# Editing a minibinder against alpha-ribazole phosphatase

The target is alpha-ribazole phosphatase from Budviciaceae.

Target sequence: MSLHNTYYVLRHGNSLANQQKIVISDIQHGRDAYGLSPWGIAQVVRTLENWPFPKPDIIFHSDFKRTTETAALVSDHLSVPLKPNPALRERYFGDFEKLDDSHYPPVWQHDAEDPEHEFGNVESLESVCARQMAFIKELEQQYNGKHILLVGHGDPLQILLTHFLDKPLNQHRELVHLETAEVRALIPEYDKA

Starting binder: MWRRSFRAFLRRLGFDDPPEIERILEVFERFFSNFPEYLPELARKIDEALSNPDYDPPDDDYQ

Predicted starting complex, target first:
């Protein structure tokens, strides 16, 4: 895919959901609660002190509290405007919402075996990819030659990265793990050739 | 004053380079100046963590 803008992705810093080891994937639970943990804020600040890319022209972020707070730290530190967008939301985990986060590996196993599964009413890999790609296509119509930062969640951003590597979505956990507060270029350098 | 508690917390997490710690605190200070509503909540979280001798950085392999 040929893009007119340069995209970077940032996974939110460690959150209270991570700290408590519970699944928070529903916006009704995650918009106003489960923000960054103290560790998560320190992680984001360290990433900002060592920022490895050009300064973004604009930030788009998921409207979960943990991603909103991460984006706010980046926006303040780099003096960059920000806008929320629901396309960047966490992957909805259906029946596993508010349960122990030990439910993630079984879902990932189903992902690997059948990328169209809806085990536990979990949002499909294709749905997550489609909503993020629709947003990127919208941004490609609105911006040209810009550096754009997308602040989102671990699983959705790994799915998006997998798509841009031209790999099947069921391999999204085979990529190098995107750590909390890690920023990465959406398209690796070697793909420019 | 929140700086003393936050410095202690950063050291508890394994930050051991004093110039880096002070740069982090400066980022917090500017952030709280622009978004004062975050300071009381985060200060409370840090005081609770400092009161727990078994507090460790969380595992973040998920979400």
């Amino acid at each position: 895919m040929s893009l007119h803008n340069t995209y970077y992705v940032l996974r939110h810093g460690n959150s209270l959901a991570n700290q408590q080891k519970i699944v928070i994937s529903d916006i009704q639970h995650g918009r106003d609660a489960y923000g960054l943990s103290p560790w998560g804020i320190a992680q984001v600040v360290r990433t900002l002190e060592n920022w490895p890319f050009p300064k973004p022209d604009i930030i788009f972020h998921s409207d979960f509290k943990r991603t909103t707070e991460t984006a706010a730290l980046v926006s303040d530190h780099l003096s960059v405007p920000l806008k929320p967008n629901p396309a960047l939301r966490e992957r909805y985990f259906g029946d596993f919402e508010k349960l122990d986060d030990s439910h993630y590996p079984p879902v990932w196993q189903h992902d690997a075996e059948d990328p169209e599964h809806e085990f536990g009413n979990v949002e499909s890999l294709e749905s997550v990819c489609a909503r993020q790609m629709a947003f990127i296509k919208e941004l490609e119509q609105q911006y040209n030659g810009k550096h754009i930062l997308l602040v989102g969640h671990g699983d959705p951003l790994q799915i998006l990265l997998t798509h841009f590597l031209d790999k099947p979505l069921n391999q999204h956990r085979e990529l190098v793990h995107l750590e909390t507060a890690e920023v990465r270029a959406l398209i690796p350098e070697y793909d420019k050739a | 004053m929140w700086r003393r508690s936050f410095r202690a917390f950063l050291r508890r997490l394994g930050f051991d380079d004093p110039p880096e710690i002070e740069r982090i605190l400066e980022v917090f200070e500017r952030f709280f100046s622009n978004f004062p509503e975050y300071l009381p909540e985060l200060a409370r979280k840090i005081d609770e963590a400092l009161s727990n001798p078994d507090y460790d950085p969380p595992d973040d392999d998920y979400q």

All structures and binding outcomes here come from computational prediction, and none has been measured.

## L42->M

What happens when L42, in the binder's third helix, becomes methionine? The modelled interface is about as good as before, so the starting design remains the running best. Leucine rests against the target's P38 and I41, while the more flexible methionine keeps only I41. Binder R23 also stops packing against target E49, and binder R30 loses its salt bridge to D76, at no evident cost.

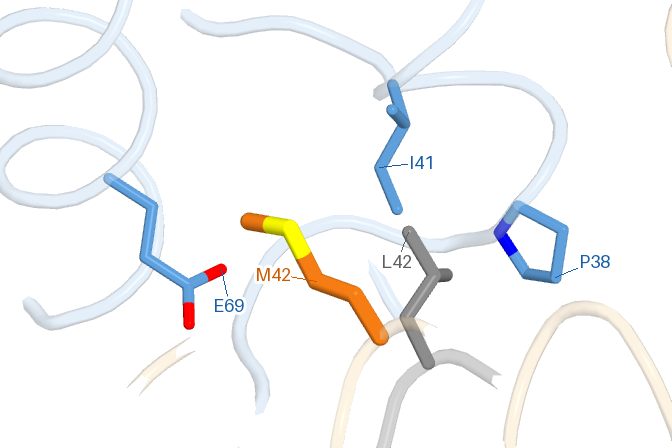
L42->M near target P38, I41 and E69, with the old side chain gray, the new one orange and target residues blue. Dashes in these pictures mark polar contacts in a single prediction; the text goes by what most predictions agree on, which may be fewer bonds.

## V27->I, R30->Q, F31->W and I46->L

How does the binder take three edits in its second helix and one in its third? The mutant scores below the running best and is dropped. It has no reliable placement, so its contacts are unknown. Originally, V27 meets target V45, R30 pairs with D76, F31 covers A72, L73 and D76, and I46 meets P38. Crowding or the lost charge could be responsible, but no edit is isolated.

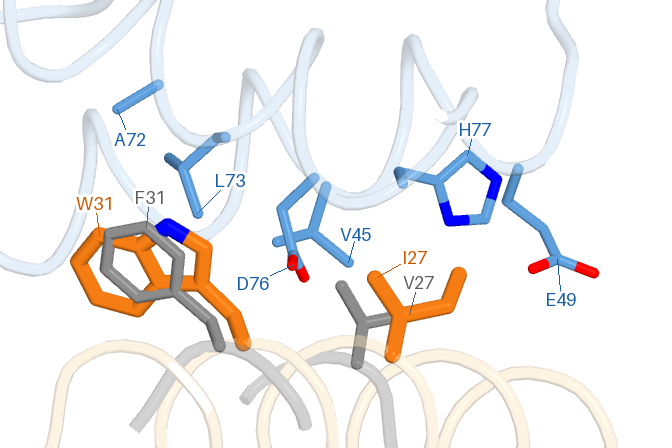
F31->W and V27->I with target V45, E49, A72, L73, D76 and H77.

## L42->I

What does isoleucine do at binder position 42? The modelled interface improves, and this mutant becomes the running best. Like methionine, isoleucine keeps target I41 and gives up P38, and binder R23 again stops packing against E49. The contacts do not explain the gain, though the branching close to isoleucine's backbone may fit better here.

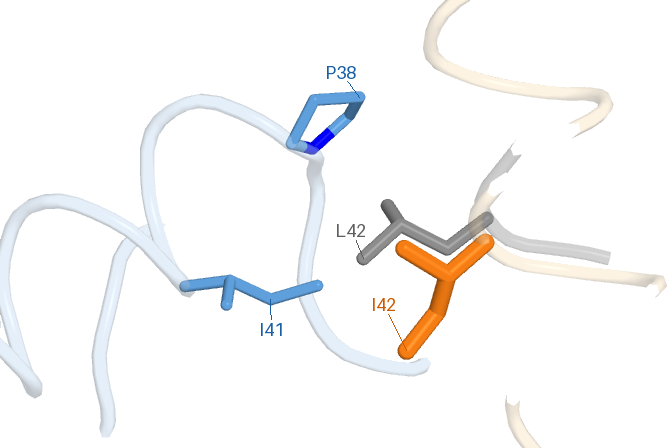
L42->I beside target P38 and I41.

## V27->A and D61->A

What follows from placing alanines in the second helix and the C-terminal tail? The modelled interface deteriorates, and neither edit is kept. Binder A27 still reaches target V45, while position 61 only grazes R11 and H177 either way. Binder F35 loses contact with D76. Less hydrophobic surface against V45 is a plausible cause, though untested alone.

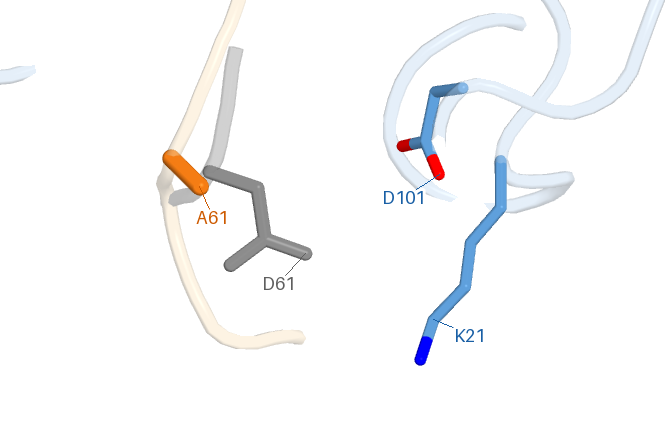
D61->A with target K21 and D101.

## F9->Y and Y38->S

How do a tyrosine in the first helix and a serine in the third fare together? They score above the running best, and both are carried forward. Binder Y9 preserves phenylalanine's contact with target P38 and adds a hydrogen bond to the backbone of W39. Binder S38 hydrogen-bonds to E69, where tyrosine only leaned on it. Binder F31 shifts from A72 and D76 toward I41 and E69. Either new hydrogen bond may contribute.

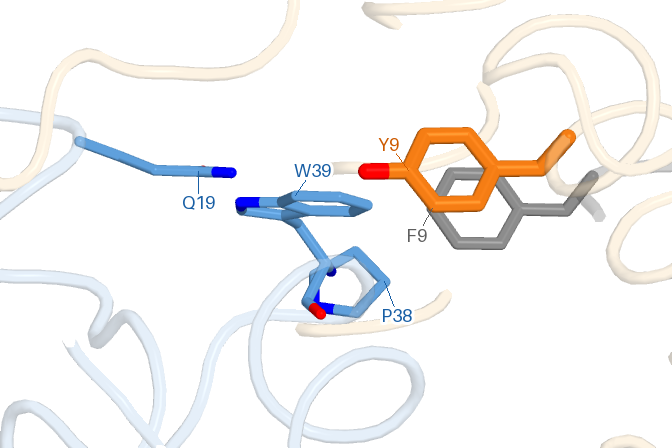
F9->Y with target Q19, P38 and W39.

## F35->H

What if F35, in the loop after the second helix, becomes histidine? The modelled interface deteriorates sharply, so phenylalanine stays. Its ring lies against target E69 and A72, whereas the smaller, more polar histidine only brushes A72 and D76. Nearby, binder E37 loses its salt bridge to K65 and binder S38 its hydrogen bond to E69. This single edit suggests that a nonpolar ring here steadies the neighbouring contacts too.

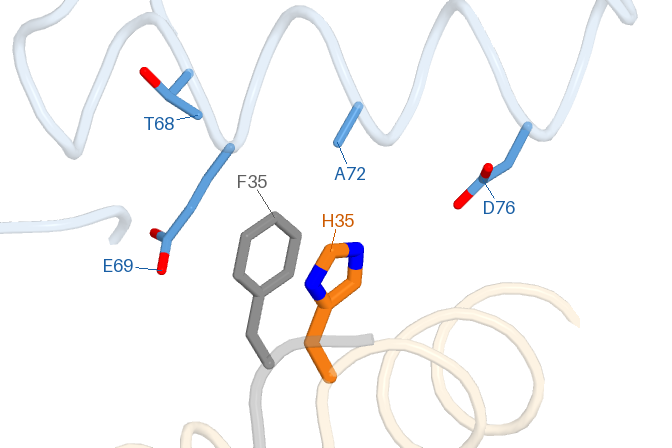
F35->H with target T68, E69, A72 and D76.

## K45->A

What comes of shortening K45 in the binder's third helix? The mutant scores above the running best and replaces it. Lysine reaches target L16 and P38, and alanine retains only P38. Binder F28 now meets P38 too, although binder D60 loses its hydrogen bonds to R11 and T180. Removing a long, charged side chain may let the binder settle more comfortably around the proline.

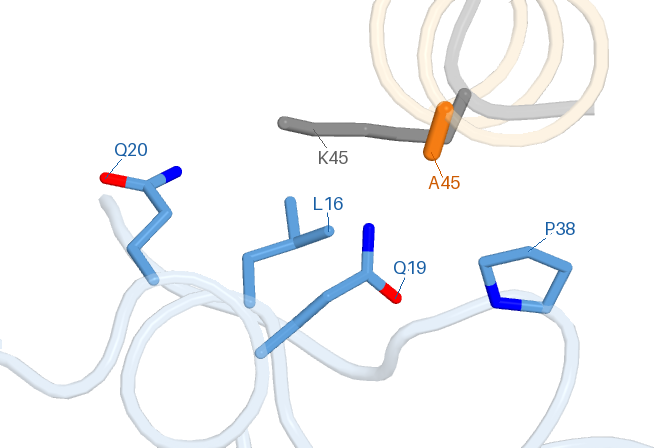
K45->A with target L16, Q19, Q20 and P38.

## R30->E, Y55->W, P58->F and D60->A

How does a charge reversal in the second helix combine with three tail edits? The result scores below the running best and is discarded. Binder R30 forms a salt bridge with target D76, but glutamate, sharing the aspartate's charge, finds no lasting partner. Binder F58 keeps W39 while losing proline's contacts with N14 and Q19. Positions 55 and 60 are marginal before and after. The reversal is a reasonable suspect, but the edits cannot be separated.

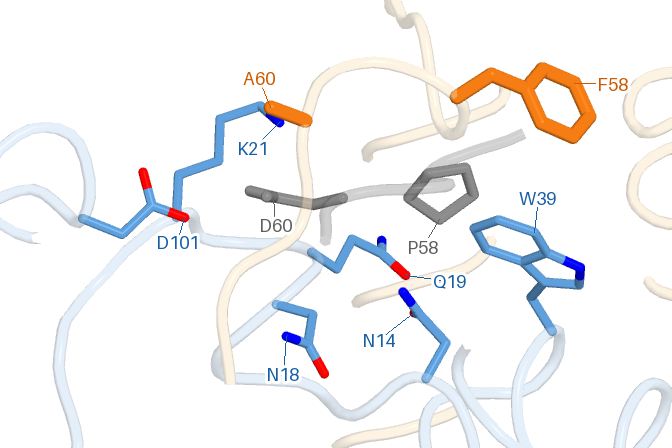
D60->A and P58->F with target N14, N18, Q19, K21, W39 and D101.

## F15->I, D56->N, P58->D and Q63->N

What is the effect of editing the loop after the first helix along with the tail? The modelled interface holds level, and the running best stands. Binder F15 spans target W39, A42 and R46, while isoleucine reaches only R46. Position 56 stays unengaged, D58 merely skims W39, and N63 lacks glutamine's hydrogen bonds to the I22 and I24 backbone. Binder D60 gains N18, but the contacts leave unclear why the losses cost so little.

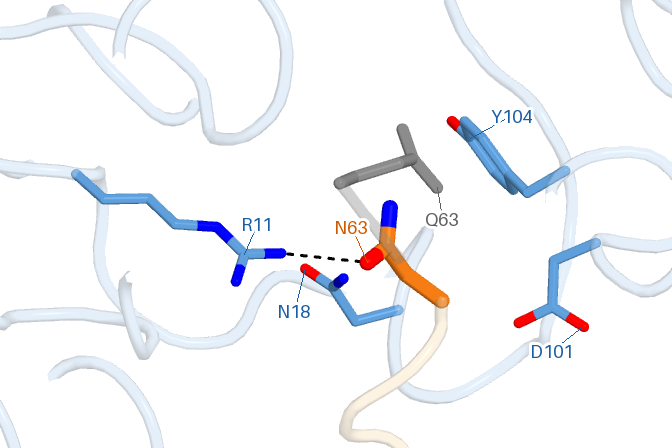
Q63->N with target R11, N18, D101 and Y104, the old binder laid onto the new pose.

## F15->V, R23->Q, F31->P and F35->Y

What do four edits in and around the second helix bring? The mutant scores far below the running best, which is retained. No dependable pose emerges. The edits alter binder F15 over target W39, A42 and R46, the R23 salt bridge to E49, F31 over I41, E69 and L73, and F35 over E69 and A72. Proline lacks the backbone NH used in helical hydrogen bonding and may distort the helix, though any of these edits could contribute.

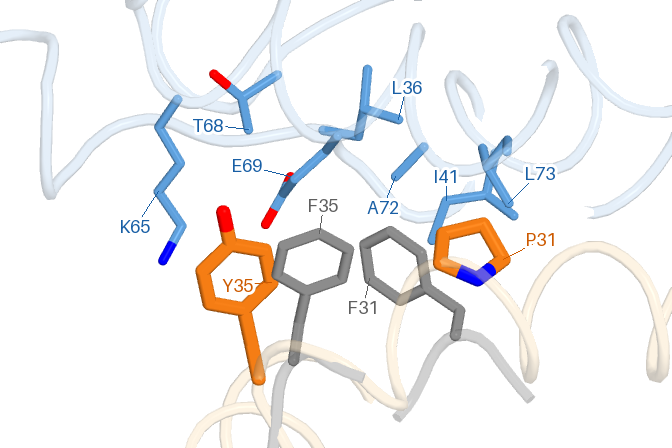
F31->P and F35->Y with target I41, K65, T68, E69, A72 and L73, the mutant laid onto the earlier design's pose.

## Q63->S

What happens when the binder's last residue becomes serine? The modelled interface is essentially unchanged, and glutamine stays. Q63 hydrogen-bonds to target R11 through its own backbone, bonds to the I22 and I24 backbone, and lies against Y104. The shorter serine makes only glancing contacts, including R11, N18 and Y104. Glutamine's network therefore seems to matter little to the prediction.

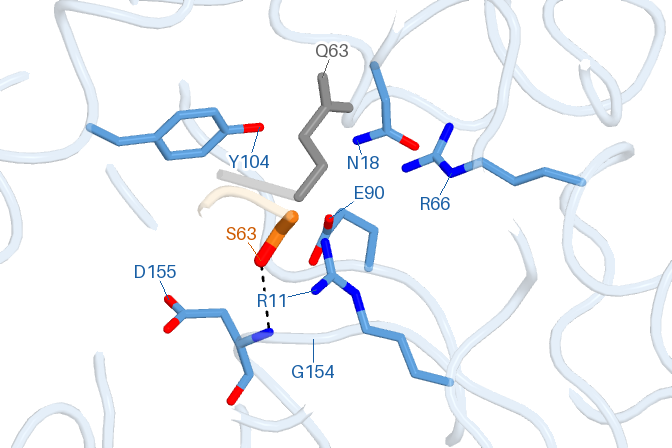
Q63->S with target R11, N18, R66, E90, Y104, G154 and D155.

## F28->A, E41->A, P58->R and D61->A

How do alanines in the second and third helices fare alongside two tail edits? The modelled interface improves, and all four enter the running best. Binder A28 gives up phenylalanine's contacts with target P38 and I41, and binder F6 now meets both, perhaps using the vacated room. Binder A41 hardly reaches L16, which glutamate lay against, and R58 retains only W39. Binder A61 rests on N18 and makes a backbone hydrogen bond to R11. Since D61->A also appears in an earlier mutant that scores lower, it does not guarantee a gain, and the credit remains with the group.

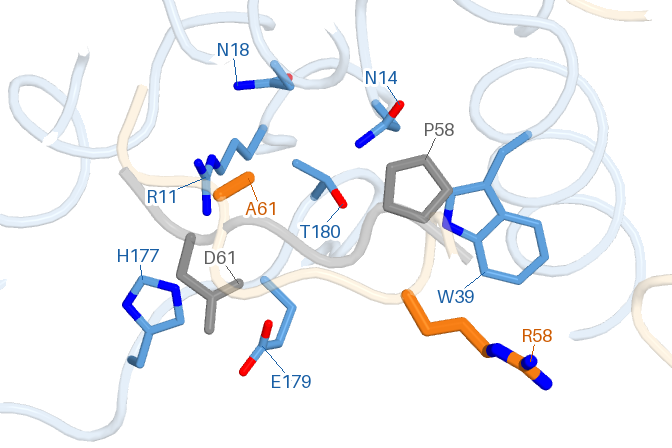
D61->A and P58->R with target R11, N14, N18, W39, H177, E179 and T180.

## F31->L

What does leucine do at position 31 of the second helix? The mutant scores level with the running best and is not adopted. Leucine covers the same target residues as phenylalanine, I41, E69 and L73, while binder V27 gains L73 and binder A28 gains I41. Hydrophobic bulk appears sufficient here, without an aromatic ring.

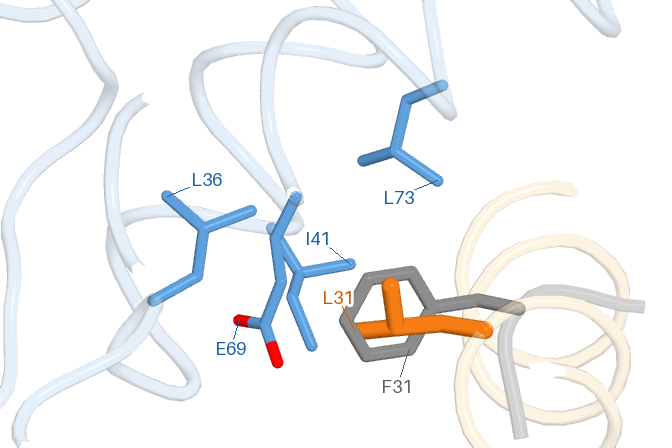
F31->L with target L36, I41, E69 and L73.

## D47->R and Q63->S

What results from pairing a charge reversal in the third helix with a terminal serine? The modelled interface neither improves nor deteriorates appreciably, so neither edit is kept. Binder position 47 has no lasting target contact with either charge. Binder S63 loses V23 and the bonds to I22 and I24, but hydrogen-bonds to R11 and N18 and still meets Y104, which may compensate.

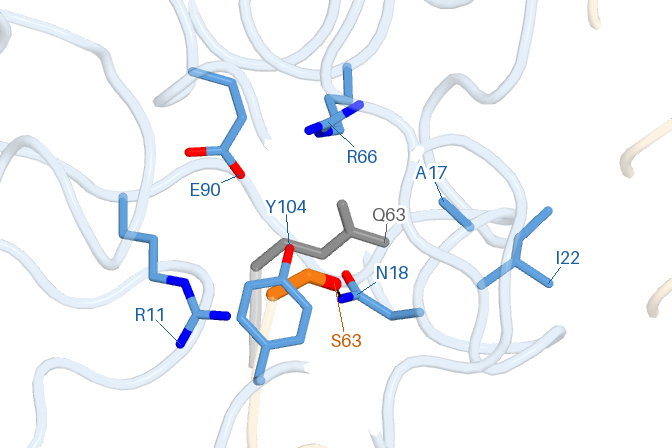
Q63->S with target R11, A17, N18, I22, R66, E90 and Y104.

## D47->R

What does that reversal do alone? It scores about the same as the running best, and aspartate remains. Neither side chain engages the target, which probably explains why the charge makes little difference.

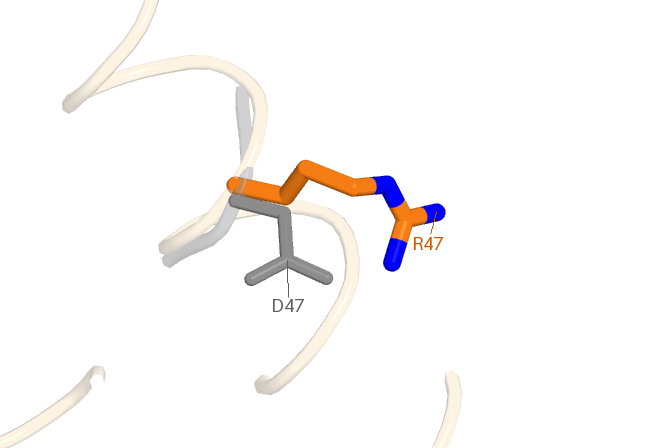
D47->R, with no target residue close enough to be drawn.

## Q63->S

And how does the terminal serine fare alone in the present running best? The modelled interface again holds steady, and glutamine is retained. Binder S63 keeps backbone hydrogen bonds to target R11 and N18, adds a side-chain bond to N18 and still meets Y104. As before, glutamine's reach to I22 and I24 appears dispensable.

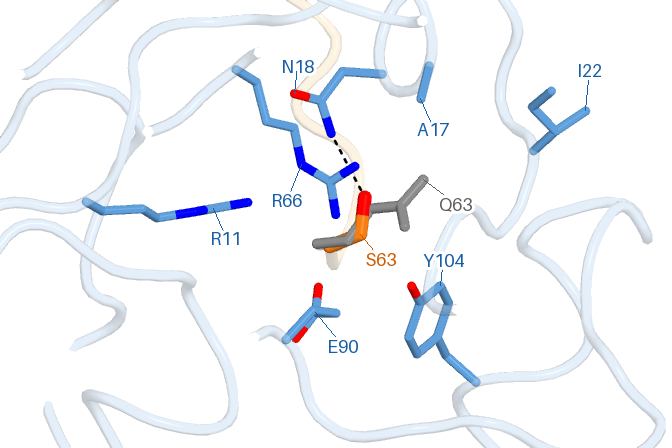
Q63->S beside target R11, A17, N18, I22, R66, E90 and Y104.

## A41->M

What if A41 in the binder's third helix grows into methionine? The mutant scores on a par with the running best, so alanine stays. Both residues only graze target L16, and binder F6 loses contact with target I41. The extra length apparently finds no useful surface.

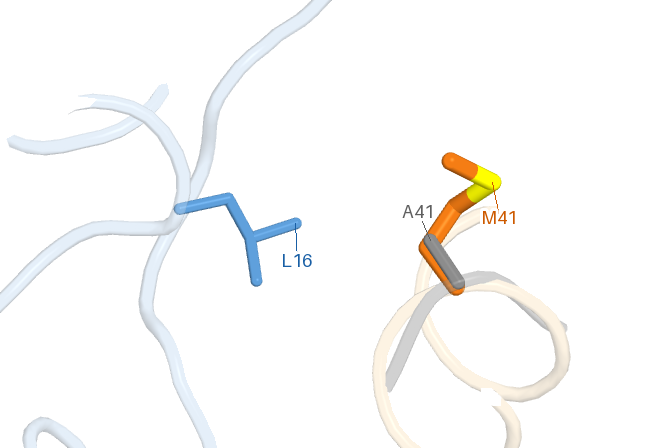
A41->M near target L16.

## I24->K and F32->Y

How does the second helix respond to a lysine and a tyrosine? The modelled interface deteriorates greatly, and both edits are dropped. Binder I24 sits on target A42 and V45. Lysine keeps V45 and forms a salt bridge with E49, but loses A42. Meanwhile, binder F15 leaves A42, and the salt bridge from binder E20 to R46 disappears. Binder Y32 meets I41 more fully than phenylalanine does. A charge on this nonpolar patch is the likelier cause, though the tyrosine cannot be excluded.

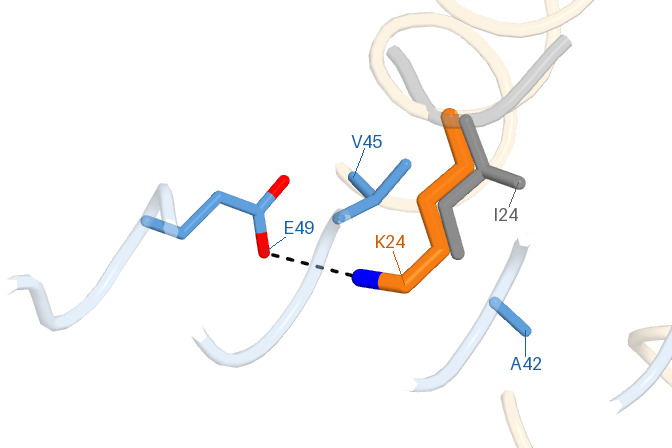
I24->K with target A42, V45 and E49.

## The final design

The overall best carries F9->Y, F28->A, Y38->S, E41->A, L42->I, K45->A, P58->R and D61->A. It scores far above the starting design, and its interface is predicted with confidence.

Final binder: MWRRSFRAYLRRLGFDDPPEIERILEVAERFFSNFPESLPAIARAIDEALSNPDYDPRDDAYQ

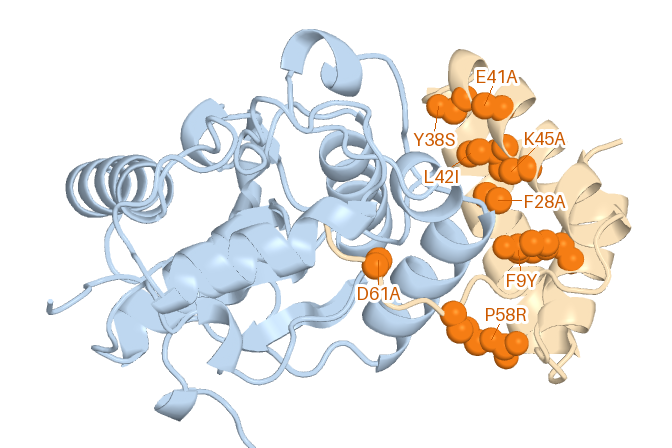
The whole final complex, with the target pale blue, the binder pale orange and side chains that differ from the start as orange spheres.

## What this target wants from a binder

The predictions favor nonpolar cover for the target's helical surface at P38, W39, I41, A42 and V45. Binder F6, Y9, L13, F15, I24, V27, I42 and I46 supply it, with Y9 also hydrogen-bonding to the backbone. Single edits favor isoleucine at binder position 42 and alanine over lysine at 45. On the neighbouring target helix, around E69, A72 and L73, position 31 accepts phenylalanine or leucine, while 35 strongly favors phenylalanine over histidine.

Complementary charges line the rim: binder E20 pairs with target R46, R23 with E49, R30 with D76 and E37 with K65, while S38 hydrogen-bonds to K65 and E69. None of these is tested alone. In the tail, binder Y62 lies against target D101, Y104, P105 and W108, and position 63 tolerates serine.

The predictions argue most directly against histidine at binder position 35. With less certainty, because those edits come in groups, they also disfavor lysine at 24, alanine at 27, glutamate at 30 and proline at 31.